The binder covers a mostly helical, glutamine-rich surface of a predicted outer membrane protein from Acetobacteraceae. It is an antibody Fv, and residues are numbered sequentially along each chain shown.

Target: MQRRSIPLALAGAALVPVMAQAQGQSQGNSANTRAPGPGATPQAATPPANLAGTPPEQLAKMTHDAGAFSLATARMGVEKASNAEVKRFANFEVREQEGVAQAMKLAGHNFPEPQFGGQKYQTMQRLQSVSGEEFDRLFLQVQEQGHQELLNLTTAIAGSQAPVPDKITALLASDRIREHLIDIGTLQGRR

Starting design: VH: EVKLEESGGGLVQPGGSMKLSCVASGFDFDNSFMNWVRQSPEKGLEWVAEILIFPTKSVTYYAESVKGRFTISSDKSKRSVYLQMNNLRAEDTGIYFCSLGFAGAEYWGQGTLVTVSS VL: QAVVTQESALTTSPGETVTLTCRSSTGAVTTKNFANWVQEKPDHLFTGLIGGTSNRFPGVPARFSGSLIGDKAALTITGAQTDDEAIYFCALVYSGTAVFGGGTKLTVL

The predicted pose of the binder on its target:
Amino acid sequence: MQRRSIPLALAGAALVPVMAQAQGQSQGNSANTRAPGPGATPQAATPPANLAGTPPEQLAKMTHDAGAFSLATARMGVEKASNAEVKRFANFEVREQEGVAQAMKLAGHNFPEPQFGGQKYQTMQRLQSVSGEEFDRLFLQVQEQGHQELLNLTTAIAGSQAPVPDKITALLASDRIREHLIDIGTLQGRR
Amino acid sequence: EVKLEESGGGLVQPGGSMKLSCVASGFDFDNSFMNWVRQSPEKGLEWVAEILIFPTKSVTYYAESVKGRFTISSDKSKRSVYLQMNNLRAEDTGIYFCSLGFAGAEYWGQGTLVTVSS
Amino acid sequence: QAVVTQESALTTSPGETVTLTCRSSTGAVTTKNFANWVQEKPDHLFTGLIGGTSNRFPGVPARFSGSLIGDKAALTITGAQTDDEAIYFCALVYSGTAVFGGGTKLTVL
């Protein structure tokens, strides 16, 4: 925790964060398939409709699995990214996903490491098969997709009946996720 | 059950255009790998294009022989994948298959015939 | 451009073990080539068997296995059946693109 020297609202007045809206996507837990294989900003977004009513424990499991996938692909980015700023992003993502995983353990979760099947496994195959600028482009798309999924899940946790430690973790993680989505967009040459 | 049904093939003149369609069912269309693969007597099987269908933005790949002339795309609401083929050449003649999986590995449709001839 | 080479034809008998191979013109085949095996039966009925060198797809009989043998990818059919008579294609991935071999016609007498 950083010590607050001065809360200069004047310096932050131009930094109105763009609140990415949670988008409804079917992101069920598919780790059980044979081809086996998932806010940081104020709570402005409503959970996606496909997550409404999902039990908080299941949301936590889905968040764990989505985070593990984002971490696995970020580690590939550390090794393979060709653009220095993309590699820097990958390094931050590894550290931050490891931090979120630790926070979930402190909150009392002990989920097993997921096996990645289906499309997630095939995505890792494609990432392994490419290099250079093509790797960077695909990597950023994979990270963007994973961050949107995590934003939906953490937003759903924060609005659920989850235990307070889960809601705190989700709230803080959502803020980092939104910042990373901005960073990804910048690296892709967008806003 | 996975089902892939191609359509849109036929006879076309060199330099012409044609659009193939593949209607898909029995699997999660979002986050899937869809391909076009073609077969001809002269060249055998040839991978043509792949689309990774992401809810945010799809990613596409092309064989060198078709880059700039062919465009793979998808329509989630119709559960469909398309191949727009422009500036067709005689060597583009063949049976075009829609397939599911990384590099066309897993499920295949029955194919649609494209004949490029004057 | 890479060339993928397979035996043009092989003959086996029911109950025998047969191995089909897949060679790359660029050097040894490794797991980074993601060798895929696909079966073709009449009329253009394609079925995926093996992906990523050795991963059998759901529903594929256990007698089909994929591996690396020496510098090549291999499809082994342990206890061949008359129903296994087909053309078998391999594909190797290079820099994000797939290249198919010419196919092996397997005859089961």
């Amino acid at each position: 925790m950083q010590r607050r020297s001065i809360p200069l609202a004047l310096a932050g007045a131009a930094l109105v964060p763009v609140m990415a809206q949670a988008q409804g996507q079917s992101q069920g837990n598919s780790a059980n398939t044979r081809a086996p294989g998932p806010g940081a900003t104020p709570q402005a977004a409503t959970p996606p409709a496909n997550l409404a009513g999902t039990p908080p424990e299941q949301l936590a499991k889905m968040t764990h699995d989505a985070g593990a996938f984002s971490l696995a692909t970020a580690r590939m980015g550390v090794e393979k990214a060709s653009n220095a700023e993309v590699k820097r992003f990958a390094n931050f993502e590894v550290r931050e996903q490891e931090g979120v995983a630790q926070a979930m353990k402190l909150a009392g979760h002990n989920f097993p490491e997921p096996q990645f099947g289906g499309q997630k496994y095939q995505t890792m195959q494609r990432l392994q098969s490419v290099s250079g600028e093509e790797f960077d482009r695909l990597f950023l798309q994979v990270q963007e997709q994973g961050h949107q999924e995590l934003l939906n899940l953490t937003t759903a946790i924060a609005g659920s009946q989850a235990p307070v430690p889960d809601k705190i973790t989700a709230l803080l993680a959502s803020d980092r996720i939104r910042e990373h989505l901005i960073d990804i967009g910048t690296l892709q040459g967008r806003r | 059950e996975v089902k892939l049904e191609e359509s849109g093939g036929g006879l076309v003149q060199p330099g012409g255009s044609m659009k193939l369609s593949c209607v898909a069912s029995g699997f999660d269309f979002d986050n899937s790998f869809m391909n076009w693969v073609r077969q001809s007597p002269e060249k055998g099987l040839e991978w043509v294009a792949e689309i990774l269908i992401f809810p945010t933005k799809s990613v596409t790949y092309y064989a060198e022989s078709v880059k700039g002339r062919f465009t793979i795309s998808s329509d989630k609401s119709k559960r469909s994948v398309y191949l727009q083929m422009n500036n067709l050449r005689a060597e583009d003649t063949g049976i075009y298959f829609c397939s599911l999986g990384f590099a066309g590995a897993e499920y295949w449709g029955q194919g649609t015939l494209v004949t490029v001839s004057s | 451009q890479a060339v993928v080479t397979q035996e043009s034809a092989l003959t086996t008998s029911p109950g025998e073990t047969v191995t089909l191979t897949c060679r790359s013109s660029t050097g040894a085949v490794t797991t980074k080539n993601f060798a895929n095996w696909v079966q073709e039966k009449p009329d253009h009925l394609f079925t995926g068997l093996i992906g990523g060198t050795s991963n059998r797809f759901p529903g594929v009989p256990a007698r089909f296995s994929g591996s690396l043998i020496g510098d090549k990818a291999a499809l082994t059919i342990t206890g061949a059946q008359t129903d296994d008579e087909a053309i078998y294609f391999c594909a190797l991935v290079y820099s994000g693109t797939a290249v198919f071999g010419g196919g092996t016609k397997l005859t089961v007498l």

All structures and binding effects here are computed and would need experimental confirmation.

At the start, heavy-chain E50 forms a salt bridge with target R126, against which heavy-chain F33, Y61 and F102 pack. Heavy-chain CDR-H2 reaches target L138, Q141 and Q145, while the light chain meets Y121 and the stretch from Q125 to S129. Each round modifies the template, the best design so far.

It would seem that light-chain K32S leaves predicted affinity much lower. This CDR-L1 lysine has no steady target contact, and the serine variant cannot be placed reliably, so the contacts do not explain the loss.

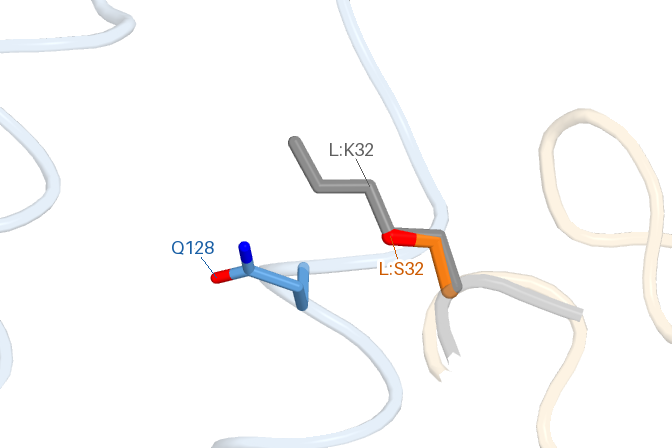
Light-chain K32S is overlaid on the earlier pose near target Q128, with the old side chain gray, the new one orange and target residues blue. Throughout, dashed lines are the polar contacts of just the one model drawn; a bond that most other predictions lack is treated as absent in the text.

Next comes heavy-chain F54L, whose modelled consequence is that binding worsens sharply. The CDR-H2 phenylalanine packs against target L138, Q141 and Q145, whereas leucine yields no dependable pose. A smaller, branched side chain may be a poor substitute for the flat ring.

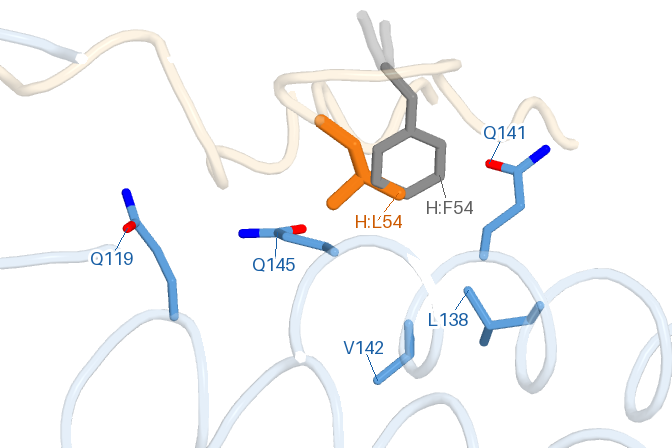
Heavy-chain F54L is shown with target Q119, L138, Q141, V142 and Q145.

On this prediction, heavy-chain S32T would make binding much weaker. The CDR-H1 serine only grazes target Q119, and with threonine the binding mode is uncertain. The added methyl might disturb the loop, but the contacts offer no explanation.

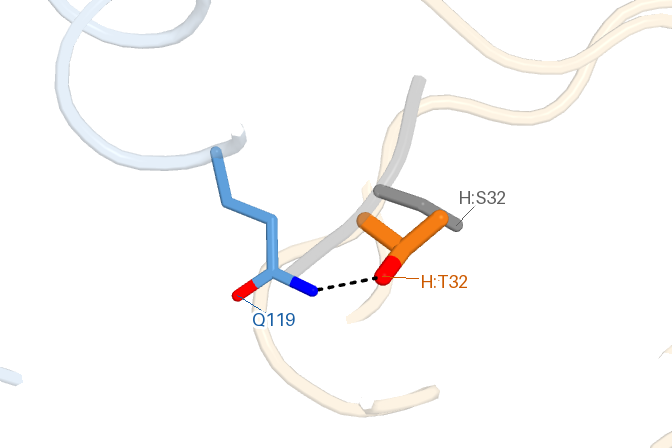
Heavy-chain S32T is shown beside target Q119.

Heavy-chain E50R + light-chain G96E is predicted to be a strongly affinity-reducing change. E50 pairs with target R126, and the backbone of G96, in CDR-L3, hydrogen-bonds to R126 and S129. No reliable complex emerges. Arginine could repel R126 and glutamate could crowd the close backbone approach, though their effects cannot be separated.

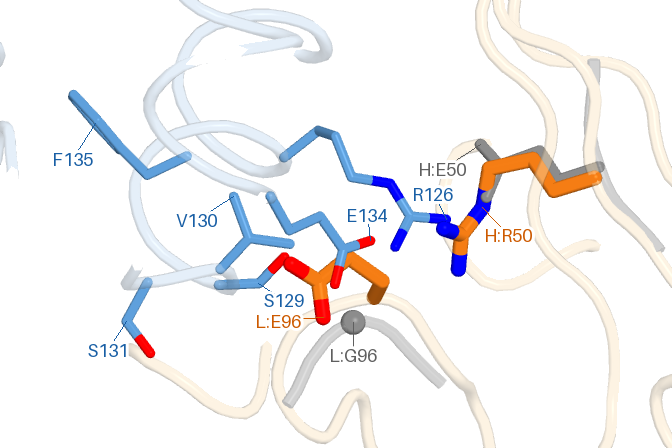
Heavy-chain E50R + light-chain G96E is overlaid on the earlier pose near target R126, S129 and E134.

Heavy-chain P55L appears to leave computed affinity much higher. Proline in CDR-H2 touches target Q145, and leucine reaches V142 as well. The pose shifts, and heavy-chain F54 gains a backbone hydrogen bond to Q145. Added nonpolar contact and a backbone freed from the proline ring plausibly both help. This variant becomes the template.

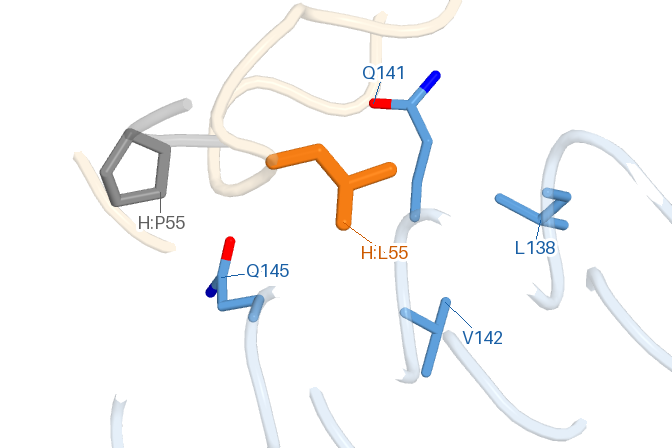
Heavy-chain P55L is shown with target L138, Q141, V142 and Q145, the old binder laid onto the new pose.

With heavy-chain F54Y + light-chain F34Y, modelled binding worsens greatly. F54 now rests against target Q119 and T123, while F34 in CDR-L1 lies across Q125, Q128 and S129. The variant has no trustworthy pose. Either added hydroxyl could lack room or a hydrogen-bond partner.

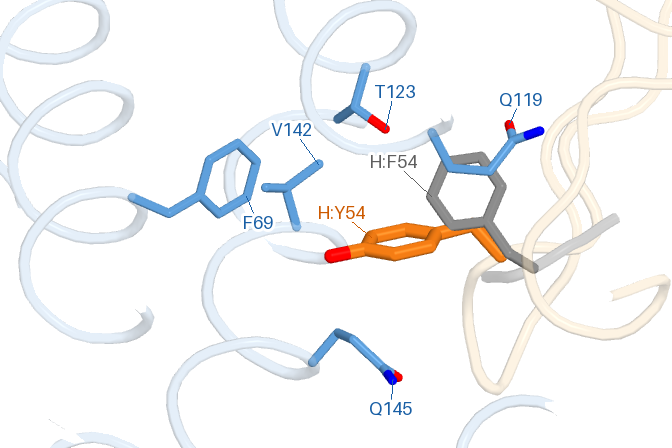
Heavy-chain F54Y is shown with target F69, Q119, T123, V142 and Q145.

On this prediction, heavy-chain T56K+K57R would make binding stronger. The original CDR-H2 residues scarcely reach target Q145 and Q141, respectively. Both replacements form salt bridges with target E144. R57 also hydrogen-bonds to Q188 and, through its backbone, to Q141, and it packs against R190 despite their like charges. Pairing with E144 probably helps, but neither substitution can be credited alone. Both enter the template.

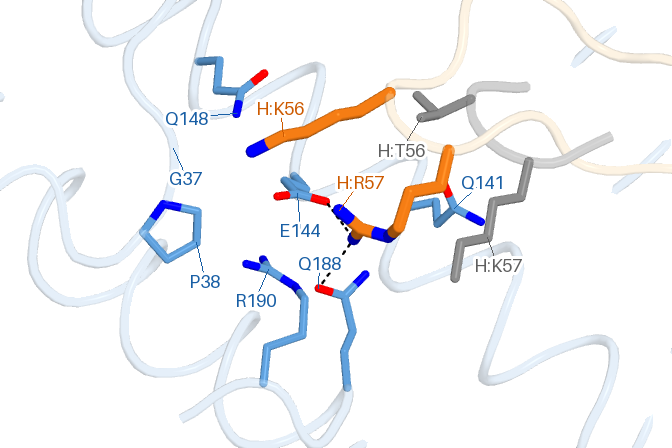
Heavy-chain T56K+K57R is shown with target residues including Q141, E144, Q188 and R190.

Heavy-chain I53V is an affinity-enhancing change in the modelled complex. Neither side chain at this CDR-H2 position keeps a steady target contact. The pose shifts and heavy-chain L55 loses its packing on target V142, so the contacts do not account for the gain; the smaller residue may let the loop settle differently. V53 is carried forward.

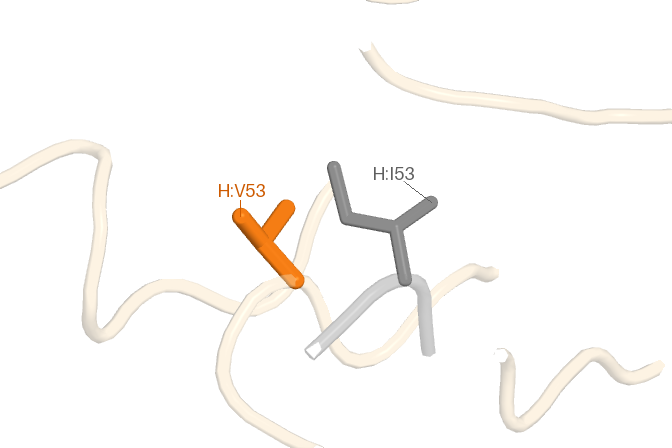
Heavy-chain I53V is shown with no target residue close enough to be drawn.

It would seem that heavy-chain F33Y leaves expected affinity far lower. The CDR-H1 phenylalanine packs on target Q122 and T123. Tyrosine packs on Q122 and R126 and hydrogen-bonds to both backbones of Q122 and T123 and to the T123 side chain. However, the pose moves, and heavy-chain R57 loses its backbone bond to Q141. The new bonds may not repay the cost of burying a hydroxyl and displacing the binder.

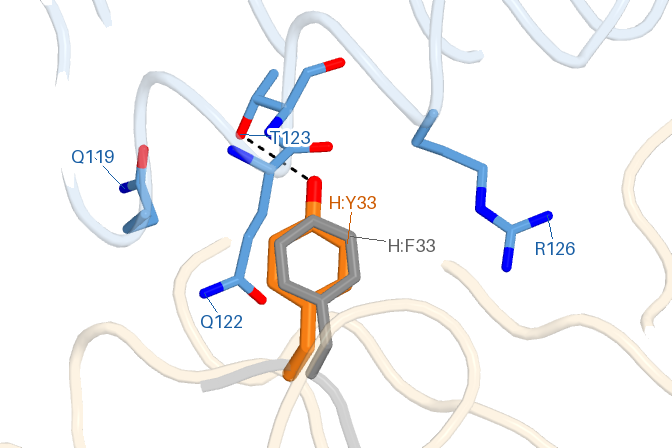
Heavy-chain F33Y is shown with target Q119, Q122, T123 and R126.

For heavy-chain F54V, the computed consequence is that binding worsens considerably. In this template, F54 packs on target Q119 and its backbone bonds to Q145. The valine variant cannot be positioned with confidence. As with leucine, the ring's reach and shape may be what is missing.

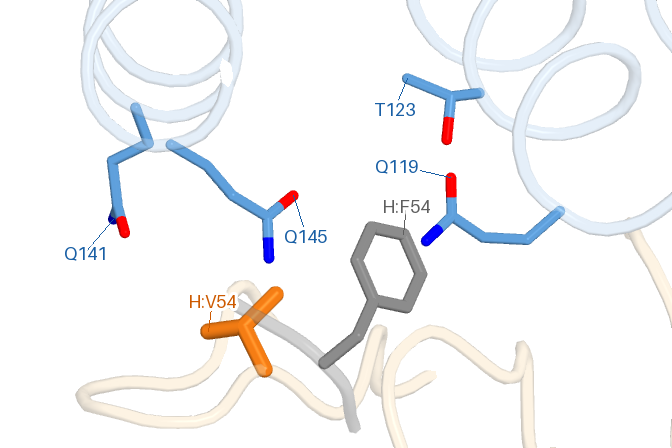
Heavy-chain F54V is overlaid on the earlier pose near target Q119, T123, Q141 and Q145.

On this prediction, light-chain G52L would make binding far weaker. The CDR-L2 glycine just brushes target Q125. Leucine packs against Y121 and Q125, but light-chain N55 loses its hydrogen bond to Y121. The added bulk seems to intrude on an existing polar contact.

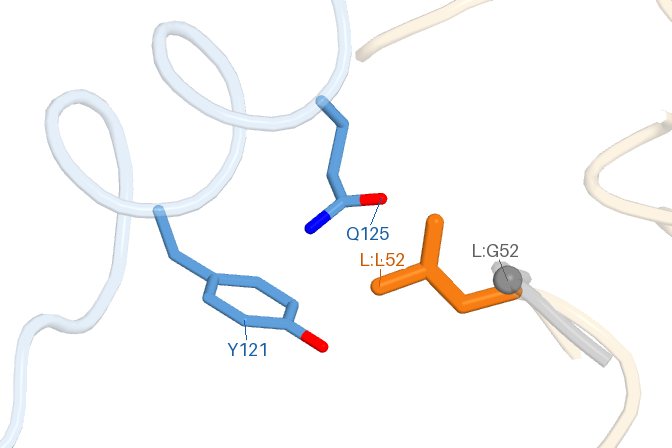
Light-chain G52L is shown with target Y121 and Q125.

Heavy-chain F102G + light-chain S95L is a strongly affinity-reducing change in the model. Glycine in CDR-H3 keeps the backbone bond to target Q122 but gives up the ring's packing on Q122, Q125 and R126. Leucine in CDR-L3 packs on target S129 and V130, where serine hardly touches S129.

The pose shifts, bringing heavy-chain F33 onto target Q119 and light-chain K32 to Q128 and a salt bridge with E79. Meanwhile, heavy-chain N31 and L55 lose their packing on Q119 and Q145, respectively, and R57 loses its bond to Q141. Removing a central ring is a plausible cause, although neither substitution is tested alone.

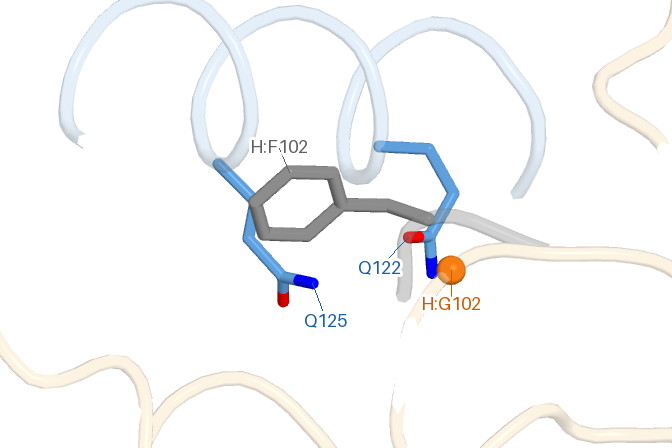
Heavy-chain F102G is shown with target Q122 and Q125, the old binder laid onto the new pose.

Heavy-chain K56H+R57Y appears to leave predicted affinity much lower. K56 by now only skims target Q141 and E144, while R57 retains its contacts with Q141, E144, Q188 and R190. The variant's placement is uncertain. Losing positive charge opposite E144 could explain the result, though the two substitutions are not separated.

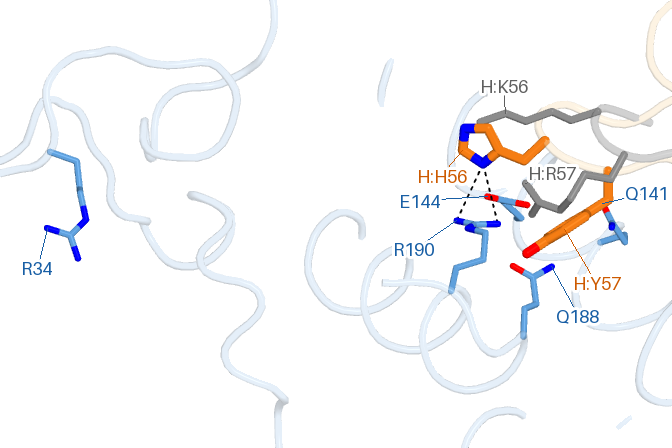
Heavy-chain K56H+R57Y is shown with target R34, Q141, E144, Q188 and R190.

With heavy-chain F54I, modelled binding worsens. Isoleucine preserves the packing on target Q119 and the backbone bond to Q145. Heavy-chain N31 and K56 gain backbone bonds to Q119 and Q145, respectively, and L55 regains V142, but R57 loses its bond to Q141. Isoleucine may mimic the ring only in part, and the contacts do not show why it fares less poorly than valine.

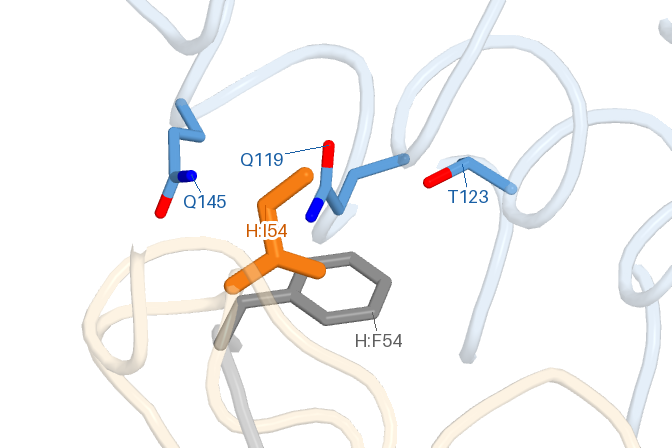
Heavy-chain F54I is shown with target Q119, T123 and Q145.

The best design overall carries heavy-chain I53V+P55L+T56K+K57R, all in CDR-H2. It has a confidently modelled interface and is predicted to bind far better than the starting design.

Final design: VH: EVKLEESGGGLVQPGGSMKLSCVASGFDFDNSFMNWVRQSPEKGLEWVAEILVFLKRSVTYYAESVKGRFTISSDKSKRSVYLQMNNLRAEDTGIYFCSLGFAGAEYWGQGTLVTVSS VL: QAVVTQESALTTSPGETVTLTCRSSTGAVTTKNFANWVQEKPDHLFTGLIGGTSNRFPGVPARFSGSLIGDKAALTITGAQTDDEAIYFCALVYSGTAVFGGGTKLTVL

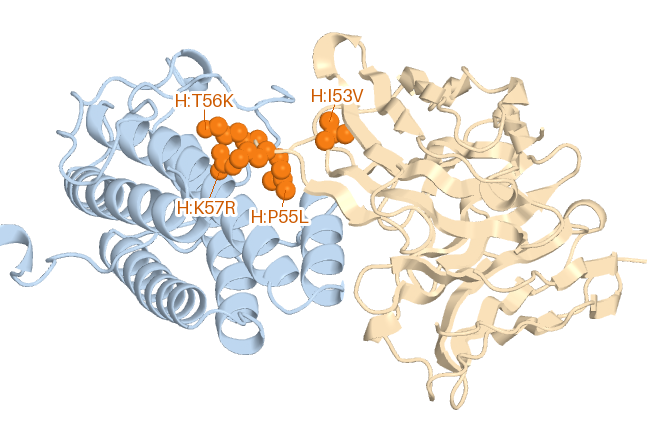
The final complex is shown with the target pale blue, the binder pale orange and the side chains that differ from the start as orange spheres.

Against this target, the predictions favor keeping heavy-chain F33, Y61 and F102 as aromatic cover around target Q122 to R126, with acidic E50 opposite R126. In CDR-H2 they favor valine at 53, phenylalanine at 54, leucine at 55 against target Q141 and Q145, and the basic pair K56 and R57 near E144. On the light chain, they favor retaining F34 across target Q125, Q128 and S129, N55 for its bond to Y121, and glycine at 52 and 96, where space appears tight. The evidence for heavy-chain E50 and F102 and light-chain F34 and G96 comes from paired substitutions, and heavy-chain Y61 and light-chain N55 are supported only by their contacts.

The predictions disfavor tyrosine at heavy-chain 33, aliphatic replacements at heavy-chain 54 and bulk at light-chain 52. They also caution against altering light-chain K32 or heavy-chain S32, even though these make little direct contact. New contacts alone do not ensure better predicted binding, especially when existing hydrogen bonds are lost.